User: The target is a DUF6538 domain-containing protein from Bradyrhizobium: MAFHIFRRQAVYYWRRRTPRPLASVLGRPHLSMSLKTTNRAAACRVATQVNLFLDDVAMLADGADPLSRSQIETMLHAVVEKQLAKLDRVAFAAKNAPGFDVDQARRTTSGPCGHTRC
The starting minibinder has 90 residues: SGERRRRWRQGADIFMTLLRKWERAVRAGNSRRARNKIQLIVTSLFNLFSEPSDIRRMARRIRRYMARVSGRGVRIYDRLLPRQARIDAQ

Folding the sequences together gives this model.
């Protein structure tokens, strides 16, 4: 699966060719934004949700009555925030299991597991 | 907090825009376009908000608006909403 992510200055970004149904509204050949994480597994999971949501917006778009560029961008940023918050809740639940060190797990970015499945 | 209030207001503006687009599709008799807008509304609801209370509050506002426009729209919305909630919980 292509996640459409890349790393710049330790932070993962998402970049994708603008879907054709949204091309006139967005006025850009590519869309990009920070995923606001240094963890590749988290970046992959967030990017998956961003890609799915963008595909939904493009598929359900109505060219005669489009959402504004500003609204689409707001929605994409909100997906990132939603998914990061969701991952933090899962990490919190996992750290409450006996013997789990929350600070170590949270501060340990994806070392040898950064390539693992999302 | 001020950030959560800002996100709420941005979300409310987006949903008002989507609801007006849905309403126009209903009044034009375009059933497929109307249903697509409901699907986008429901998907967006769970993608735009993290907090369950914000999701529930916005979901009620959306339903209230739809009820003034189309009973069929409300029935479709009520069917899609719990399906999307289950997906979001995964």
């Amino acid at each position: 699966m292509a996640f459409h992510i890349f790393r710049r200055q330790a932070v993962y970004y998402w970049r994708r060719r603008t879907p054709r149904p949204l091309a006139s509204v967005l006025g850009r050949p590519h869309l990009s934004m920070s995923l606001k994480t240094t963890n590749r597994a988290a970046a992959c999971r967030v990017a998956t949700q961003v890609n799915l949501f963008l595909d939904d917006v493009a598929m359900l778009a109505d060219g005669a009555d489009p959402l504004s560029r500003s609204q689409i961008e707001t929605m994409l940023h909100a997906v990132v925030e939603k998914q990061l918050a969701k991952l933090d809740r899962v990490a919190f639940a996992a750290k409450n299991a006996p013997g789990f060190d929350v600070d170590q797990a949270r501060r340990t970015t994806s070392g040898p597991c950064g390539h693992t499945r999302c | 907090s001020g950030e959560r209030r800002r996100r709420w207001r941005q979300g409310a503006d987006i949903f008002m825009t989507l609801l007006r687009k849905w309403e126009r599709a209903v009044r034009a008799g375009n059933s497929r376009r109307a249903r697509n807008k409901i699907q986008l509304i429901v998907t967006s609801l769970f993608n735009l908000f993290s907090e369950p209370s914000d999701i529930r509050r916005m979901a009620r506002r959306i339903r209230r608006y739809m009820a003034r426009v189309s009973g069929r729209g409300v029935r479709i919305y009520d069917r899609l909403l719990p399906r999307q909630a289950r997906i979001d919980a995964q």
Where do they meet?

Advisor: Binder helices 1 and 2 cover the target's hydrophobic Phe53, Leu60, Leu67 and Met75, beside an acidic loop carrying Asp62 and Asp65. Helix 4 reaches the target's Lys82 and Lys86. All structures and outcomes here are computed rather than measured, so real binding may differ.

User: Good or bad for predicted binding: K21Y, R24W and Q39F?

Advisor: Very bad. Aromatic rings replace binder Lys21 and Arg24, both salt-bridged to target Asp65, and Gln39, which rests on target Leu60. Lost charge pairing may matter, but the mutant cannot be placed reliably.

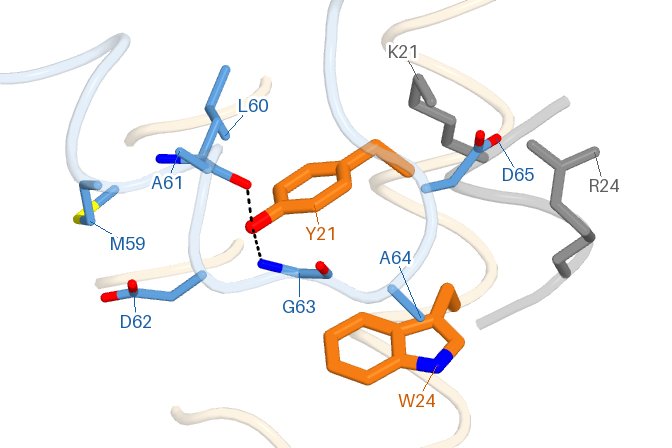
K21Y and R24W near target Asp62 and Asp65, with old side chains gray, new ones orange and target residues blue. Each close-up shows one of several predicted models, with close polar atoms joined by dashes; the discussion ignores those that don't recur across predictions.

User: Is the S50Q, D88E mutant expected to bind more tightly than the baseline?

Advisor: No, about as tightly, so the start stays. Binder Glu88 keeps the charge but loses the salt bridge to target Lys82 and the backbone hydrogen bond to Lys86. Binder loop position 50 still only grazes the target.

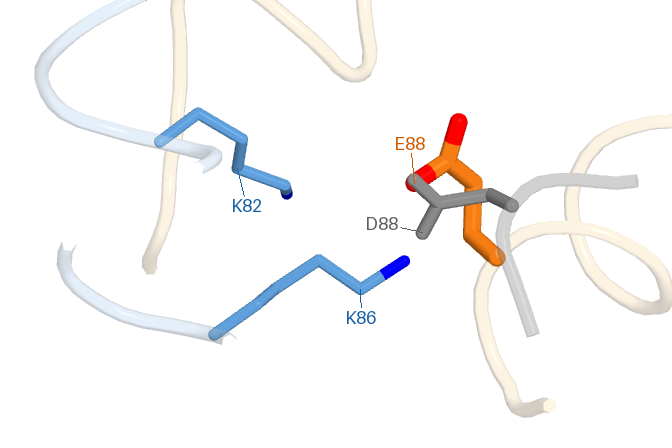
D88E beside target Lys82 and Lys86.

User: Should Q10D, Q39D and D88W make predicted binding worse?

Advisor: No, it should be better, and this becomes the baseline. Binder Trp88 trades polar bonds for packing against target Lys82 and Lys86, whose long aliphatic stems can suit a ring. The pose shifts, and binder positions 10 and 39 leave target Thr74 and Leu60. No edit can be credited alone.

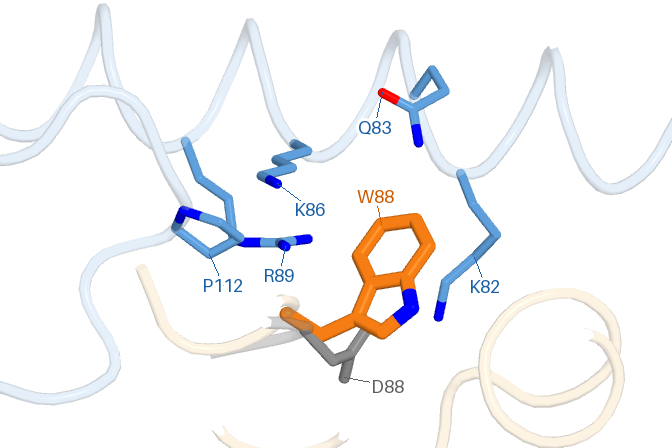
D88W near target Lys82 and Lys86, with the old binder overlaid on the new pose.

User: Is predicted binding better or worse with L40I and W88D?

Advisor: Better, and both carry forward. Binder Asp88 regains its salt bridge to target Lys82 and makes a backbone hydrogen bond to Arg89. On helix 2, Ile40 keeps target Leu60 and exchanges Phe53 for Asp56. Either edit could be responsible.

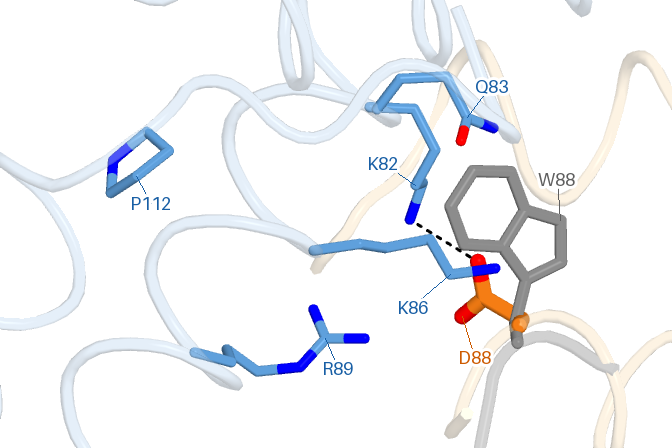
W88D near target Lys82 and Arg89.

User: Do R24M, S50G and D88K impair modelled binding?

Advisor: Yes, severely. Binder Met24 loses the bridge to target Asp65, and Gly50 gives up a faint contact. Binder Lys88 loses the bridge to target Lys82 and brings positive charge to a basic patch, which may repel it.

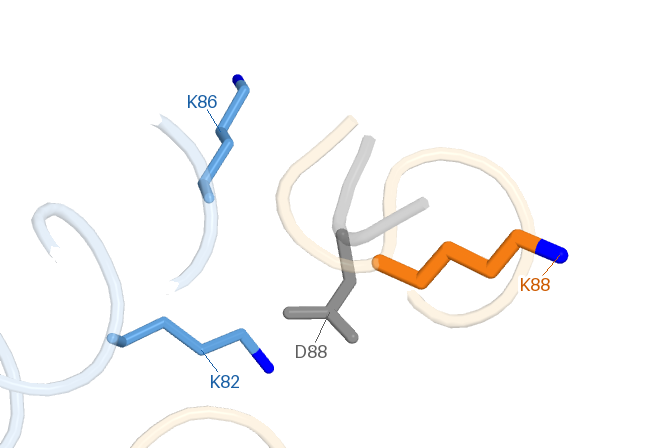
D88K beside target Lys82 and Lys86.

User: Do L18F, F46M, D88N and Q90R improve predicted binding?

Advisor: No, they make it far worse. Binder Asn88 and Arg90 have no stable contacts, while Met46 preserves the backbone bond to target Lys82. On helix 1, Phe18 reaches target Leu67 as well as Leu60, but its bulk may disturb neighbouring packing.

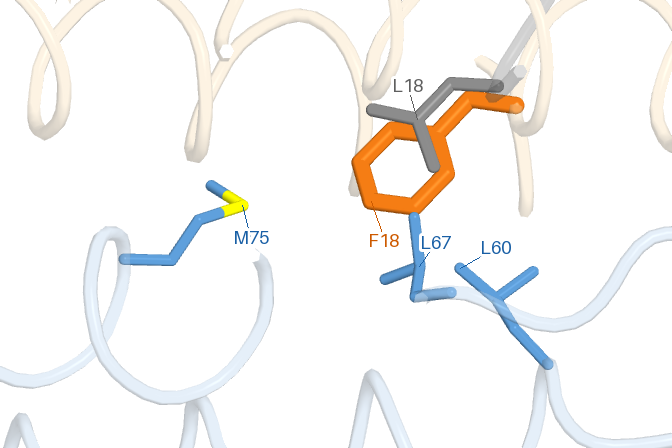
L18F among target Leu60, Leu67 and Met75.

User: Good or bad for computed binding: K21L, R27N, K37F and M66I?

Advisor: Bad. Binder Lys21 hydrogen-bonds to the target backbone at Leu60, Ala64 and Asp65, which a leucine side chain cannot do, a plausible cause. Binder Phe37 still lies on target Leu60, and binder positions 27 and 66 remain outside the interface.

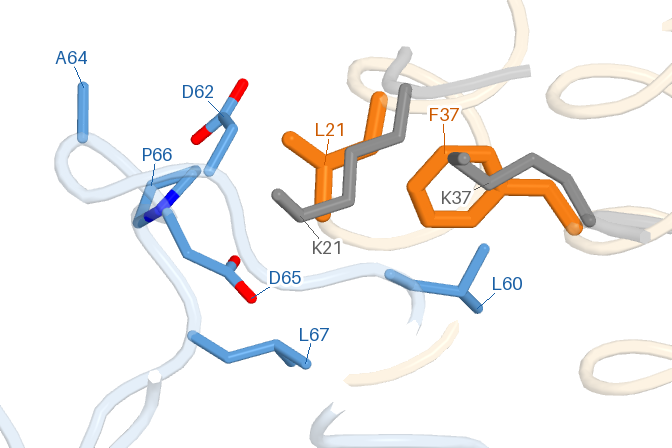
K21L and K37F near target Leu60 and Asp65.

User: Is the D13S, K21H, S50Q mutant predicted to bind more tightly?

Advisor: No, about as tightly, so the baseline stands. Binder His21 retains one backbone bond, to target Asp65, suggesting that another polar residue can serve here. Binder Ser13 bonds to target Gln71 and binder Gln50 leans on target Lys82, but some packing elsewhere disappears.

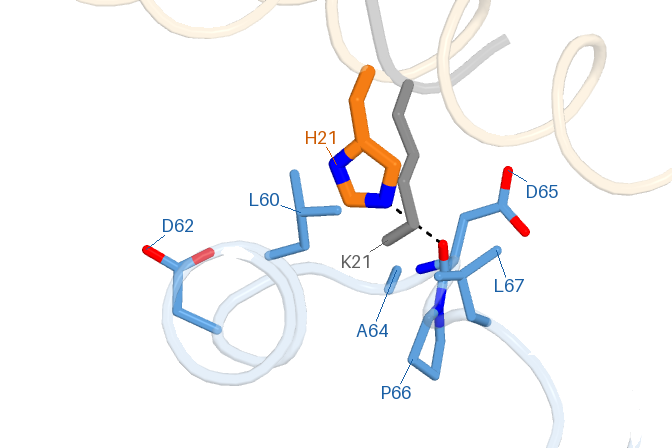
K21H beside target Leu60 and Asp65.

User: Should I expect worse binding from R27N, D39Q, I40L and I87R?

Advisor: Yes, it is predicted to be worse than the baseline. Binder Gln39 and Leu40 recover their starting contacts around target Leu60, and binder Asn27 makes none. On helix 4, Arg87 loses the backbone bond to target Lys86, though its share of the decline is unclear.

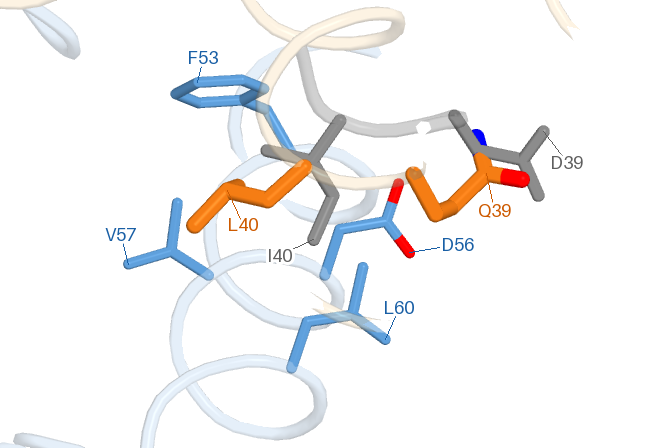
I40L and D39Q near target Val57 and Leu60.

User: Is modelled binding better or worse with K21L, K37F, Y77F and R83A?

Advisor: Much worse. The binder sits differently, with Leu21 and Phe37 against target Phe53 and position 21's bonds to the target loop gone. Binder positions 77 and 83 have no lasting target contact before or after, so any effect from them is probably indirect.

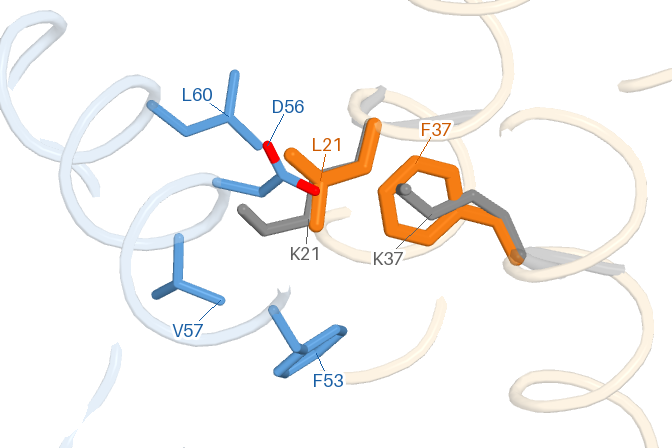
K21L and K37F near target Phe53 and Leu60, with the old binder overlaid on the new pose.

User: Are L18G, I40M and L48I expected to impair binding?

Advisor: Yes, greatly. In the baseline, binder Leu18 and Ile40 meet target Leu60, and binder Leu48 meets target Ala78. Glycine removes a hydrophobic side chain and may loosen helix 1, but the mutant's placement is too uncertain to describe new contacts.

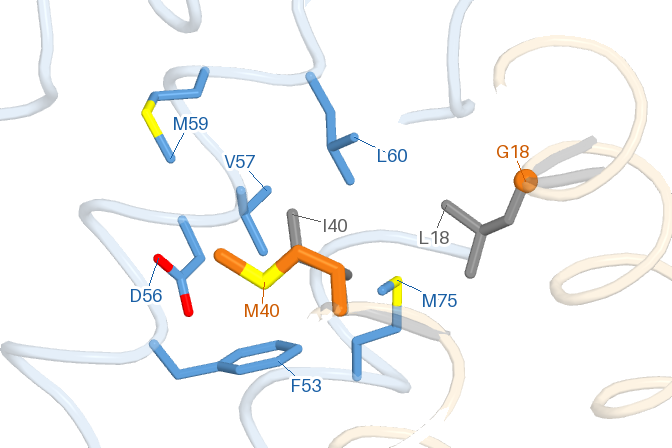
I40M and L18G near target Phe53 and Leu60, with the mutant overlaid on the earlier pose.

User: Do R7A, I14Y, T43L and I87D improve computed binding?

Advisor: No, it drops sharply, and the pose shifts. Binder Ala7 loses the salt bridge to target Glu81, while Tyr14 loses target Thr74 and Asp87 loses target Lys86. Binder Leu43 keeps target Phe53 and adds Asp56. Several losses may be adding up.

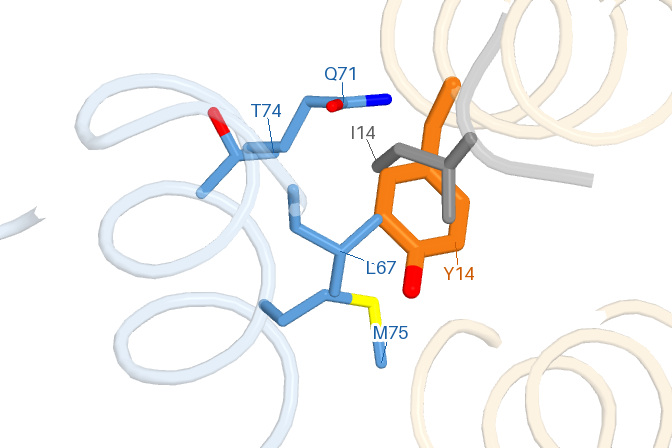
I14Y beside target Gln71, Thr74 and Met75.

User: Good or bad for predicted binding: L18P, R20M, K37L and L48I?

Advisor: Very bad, and no dependable pose emerges. The replaced residues touch target Leu60, Asp65 and Ala78 in the baseline. Proline within binder helix 1 is a likely culprit because it interrupts helical hydrogen bonding, though it is not tested alone.

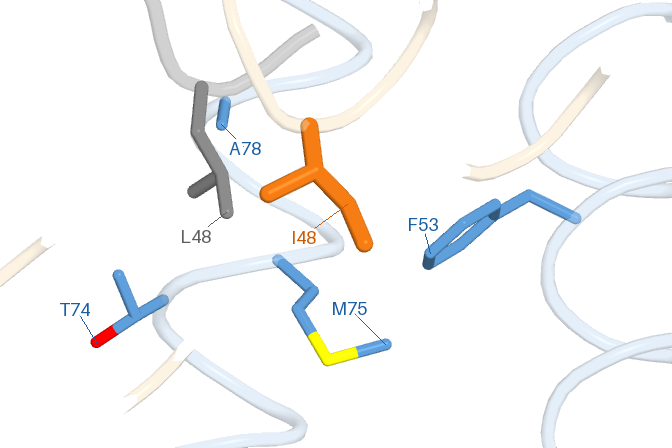
L48I near target Met75 and Ala78.

User: Is the L18V, F46W mutant expected to bind more tightly?

Advisor: No, far less tightly. Binder Val18 still touches target Leu60, and binder Trp46 keeps the backbone bond to target Lys82, so these contacts explain little. Valine's weaker helix preference or tryptophan's bulk might be responsible.

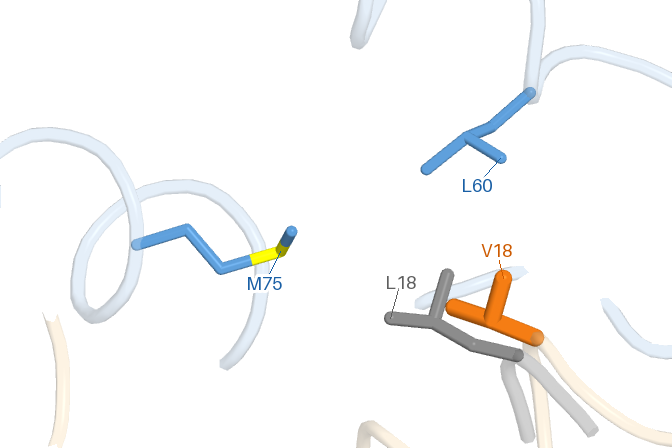
L18V near target Leu60 and Met75.

User: Should K21Q, I40L, S44T and I76V make modelled binding worse?

Advisor: No, it should be better, and all four join the baseline. Binder Gln21 keeps a backbone bond to target Asp65 and touches Asp62. On helix 2, Leu40 reaches target Phe53, and Thr44 settles against target Met75, perhaps through its extra methyl group. Binder Val76 stays off the interface. The individual contributions cannot be separated.

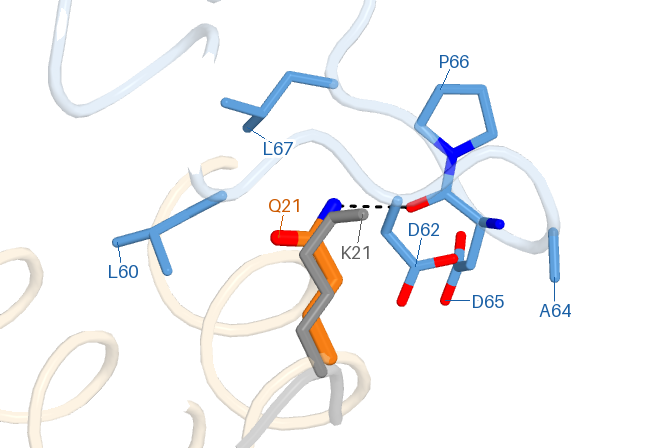
K21Q beside target Asp62 and Asp65.

User: Is predicted binding better or worse with R33I and D88Q?

Advisor: Neither, it is about the same, and the baseline stays. Binder Ile33 still touches target Leu60 but cannot make arginine's bonds to the backbone there and at Ala61. Binder Gln88 loses the bridge to target Lys82, which gains a possibly compensating bond from binder Ser50.

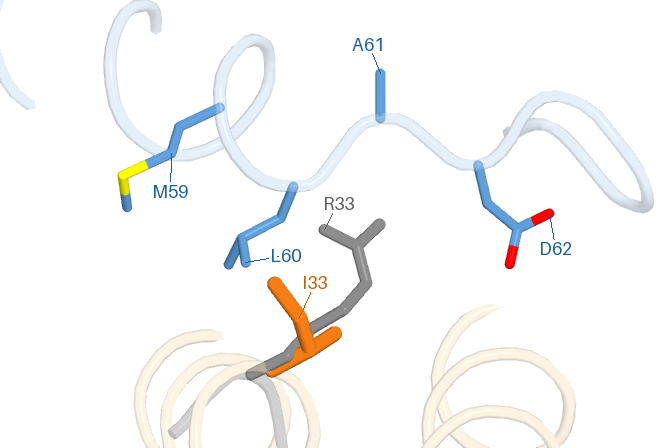
R33I beside target Leu60 and Ala61.

User: Do R24I and K37E impair computed binding?

Advisor: No, it is left intact, though neither edit is kept. Binder Ile24 loses salt bridges to target Asp62 and Asp65, and binder Glu37 touches target Leu60 without lysine's hydrogen bond. A new bridge from binder Arg33 to target Asp62 may offset this.

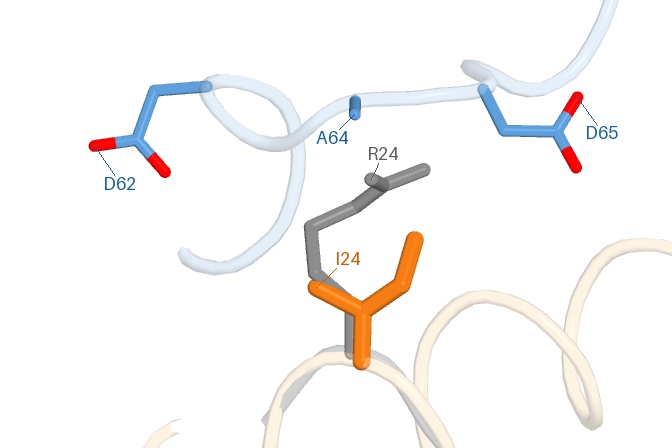
R24I near target Asp62, Ala64 and Asp65.

User: Which design comes out best overall?

Advisor: The one carrying Q10D, K21Q, Q39D, S44T and I76V. Its interface is confidently modelled, and it is predicted to bind far better than the start.
Its sequence is: SGERRRRWRDGADIFMTLLRQWERAVRAGNSRRARNKIDLIVTTLFNLFSEPSDIRRMARRIRRYMARVSGRGVRVYDRLLPRQARIDAQ

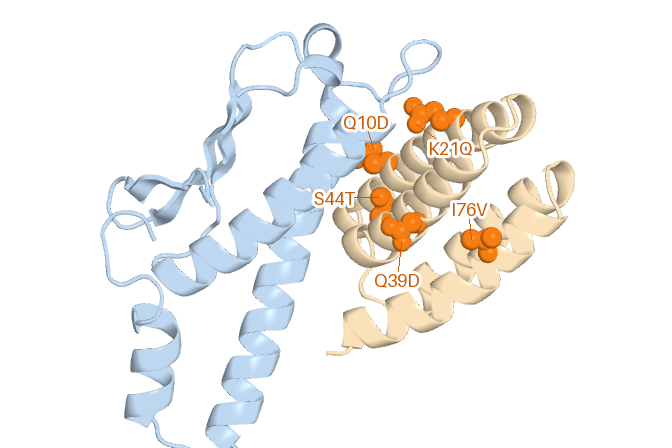
The final complex, with the target pale blue, the binder pale orange and side chains that differ from the start as orange spheres.

User: What does this target want from a binder?

Advisor: The predictions favor a hydrophobic centre of moderately sized side chains. Binder Ile14 and Thr44 cover target Met75, binder Leu18 meets target Leu67, and leucine or isoleucine at binder position 40 covers target Leu60.

Around that centre they favor polar partners. Binder position 21 suits a hydrogen-bond donor such as glutamine, lysine or histidine, facing the target loop's backbone. Binder Arg7, Arg20 and Arg24 pair with target acids, binder Asp88 pairs with target Lys82, and binder Phe46 and Ile87 supply backbone bonds. The bridges from positions 24 and 88 appear dispensable in some combinations.

The predictions argue against replacing binder Leu18, putting leucine at 21, lysine at 88 or a charge at 87, or making both 21 and 24 aromatic. Each warning is an inference from mutants carrying several edits.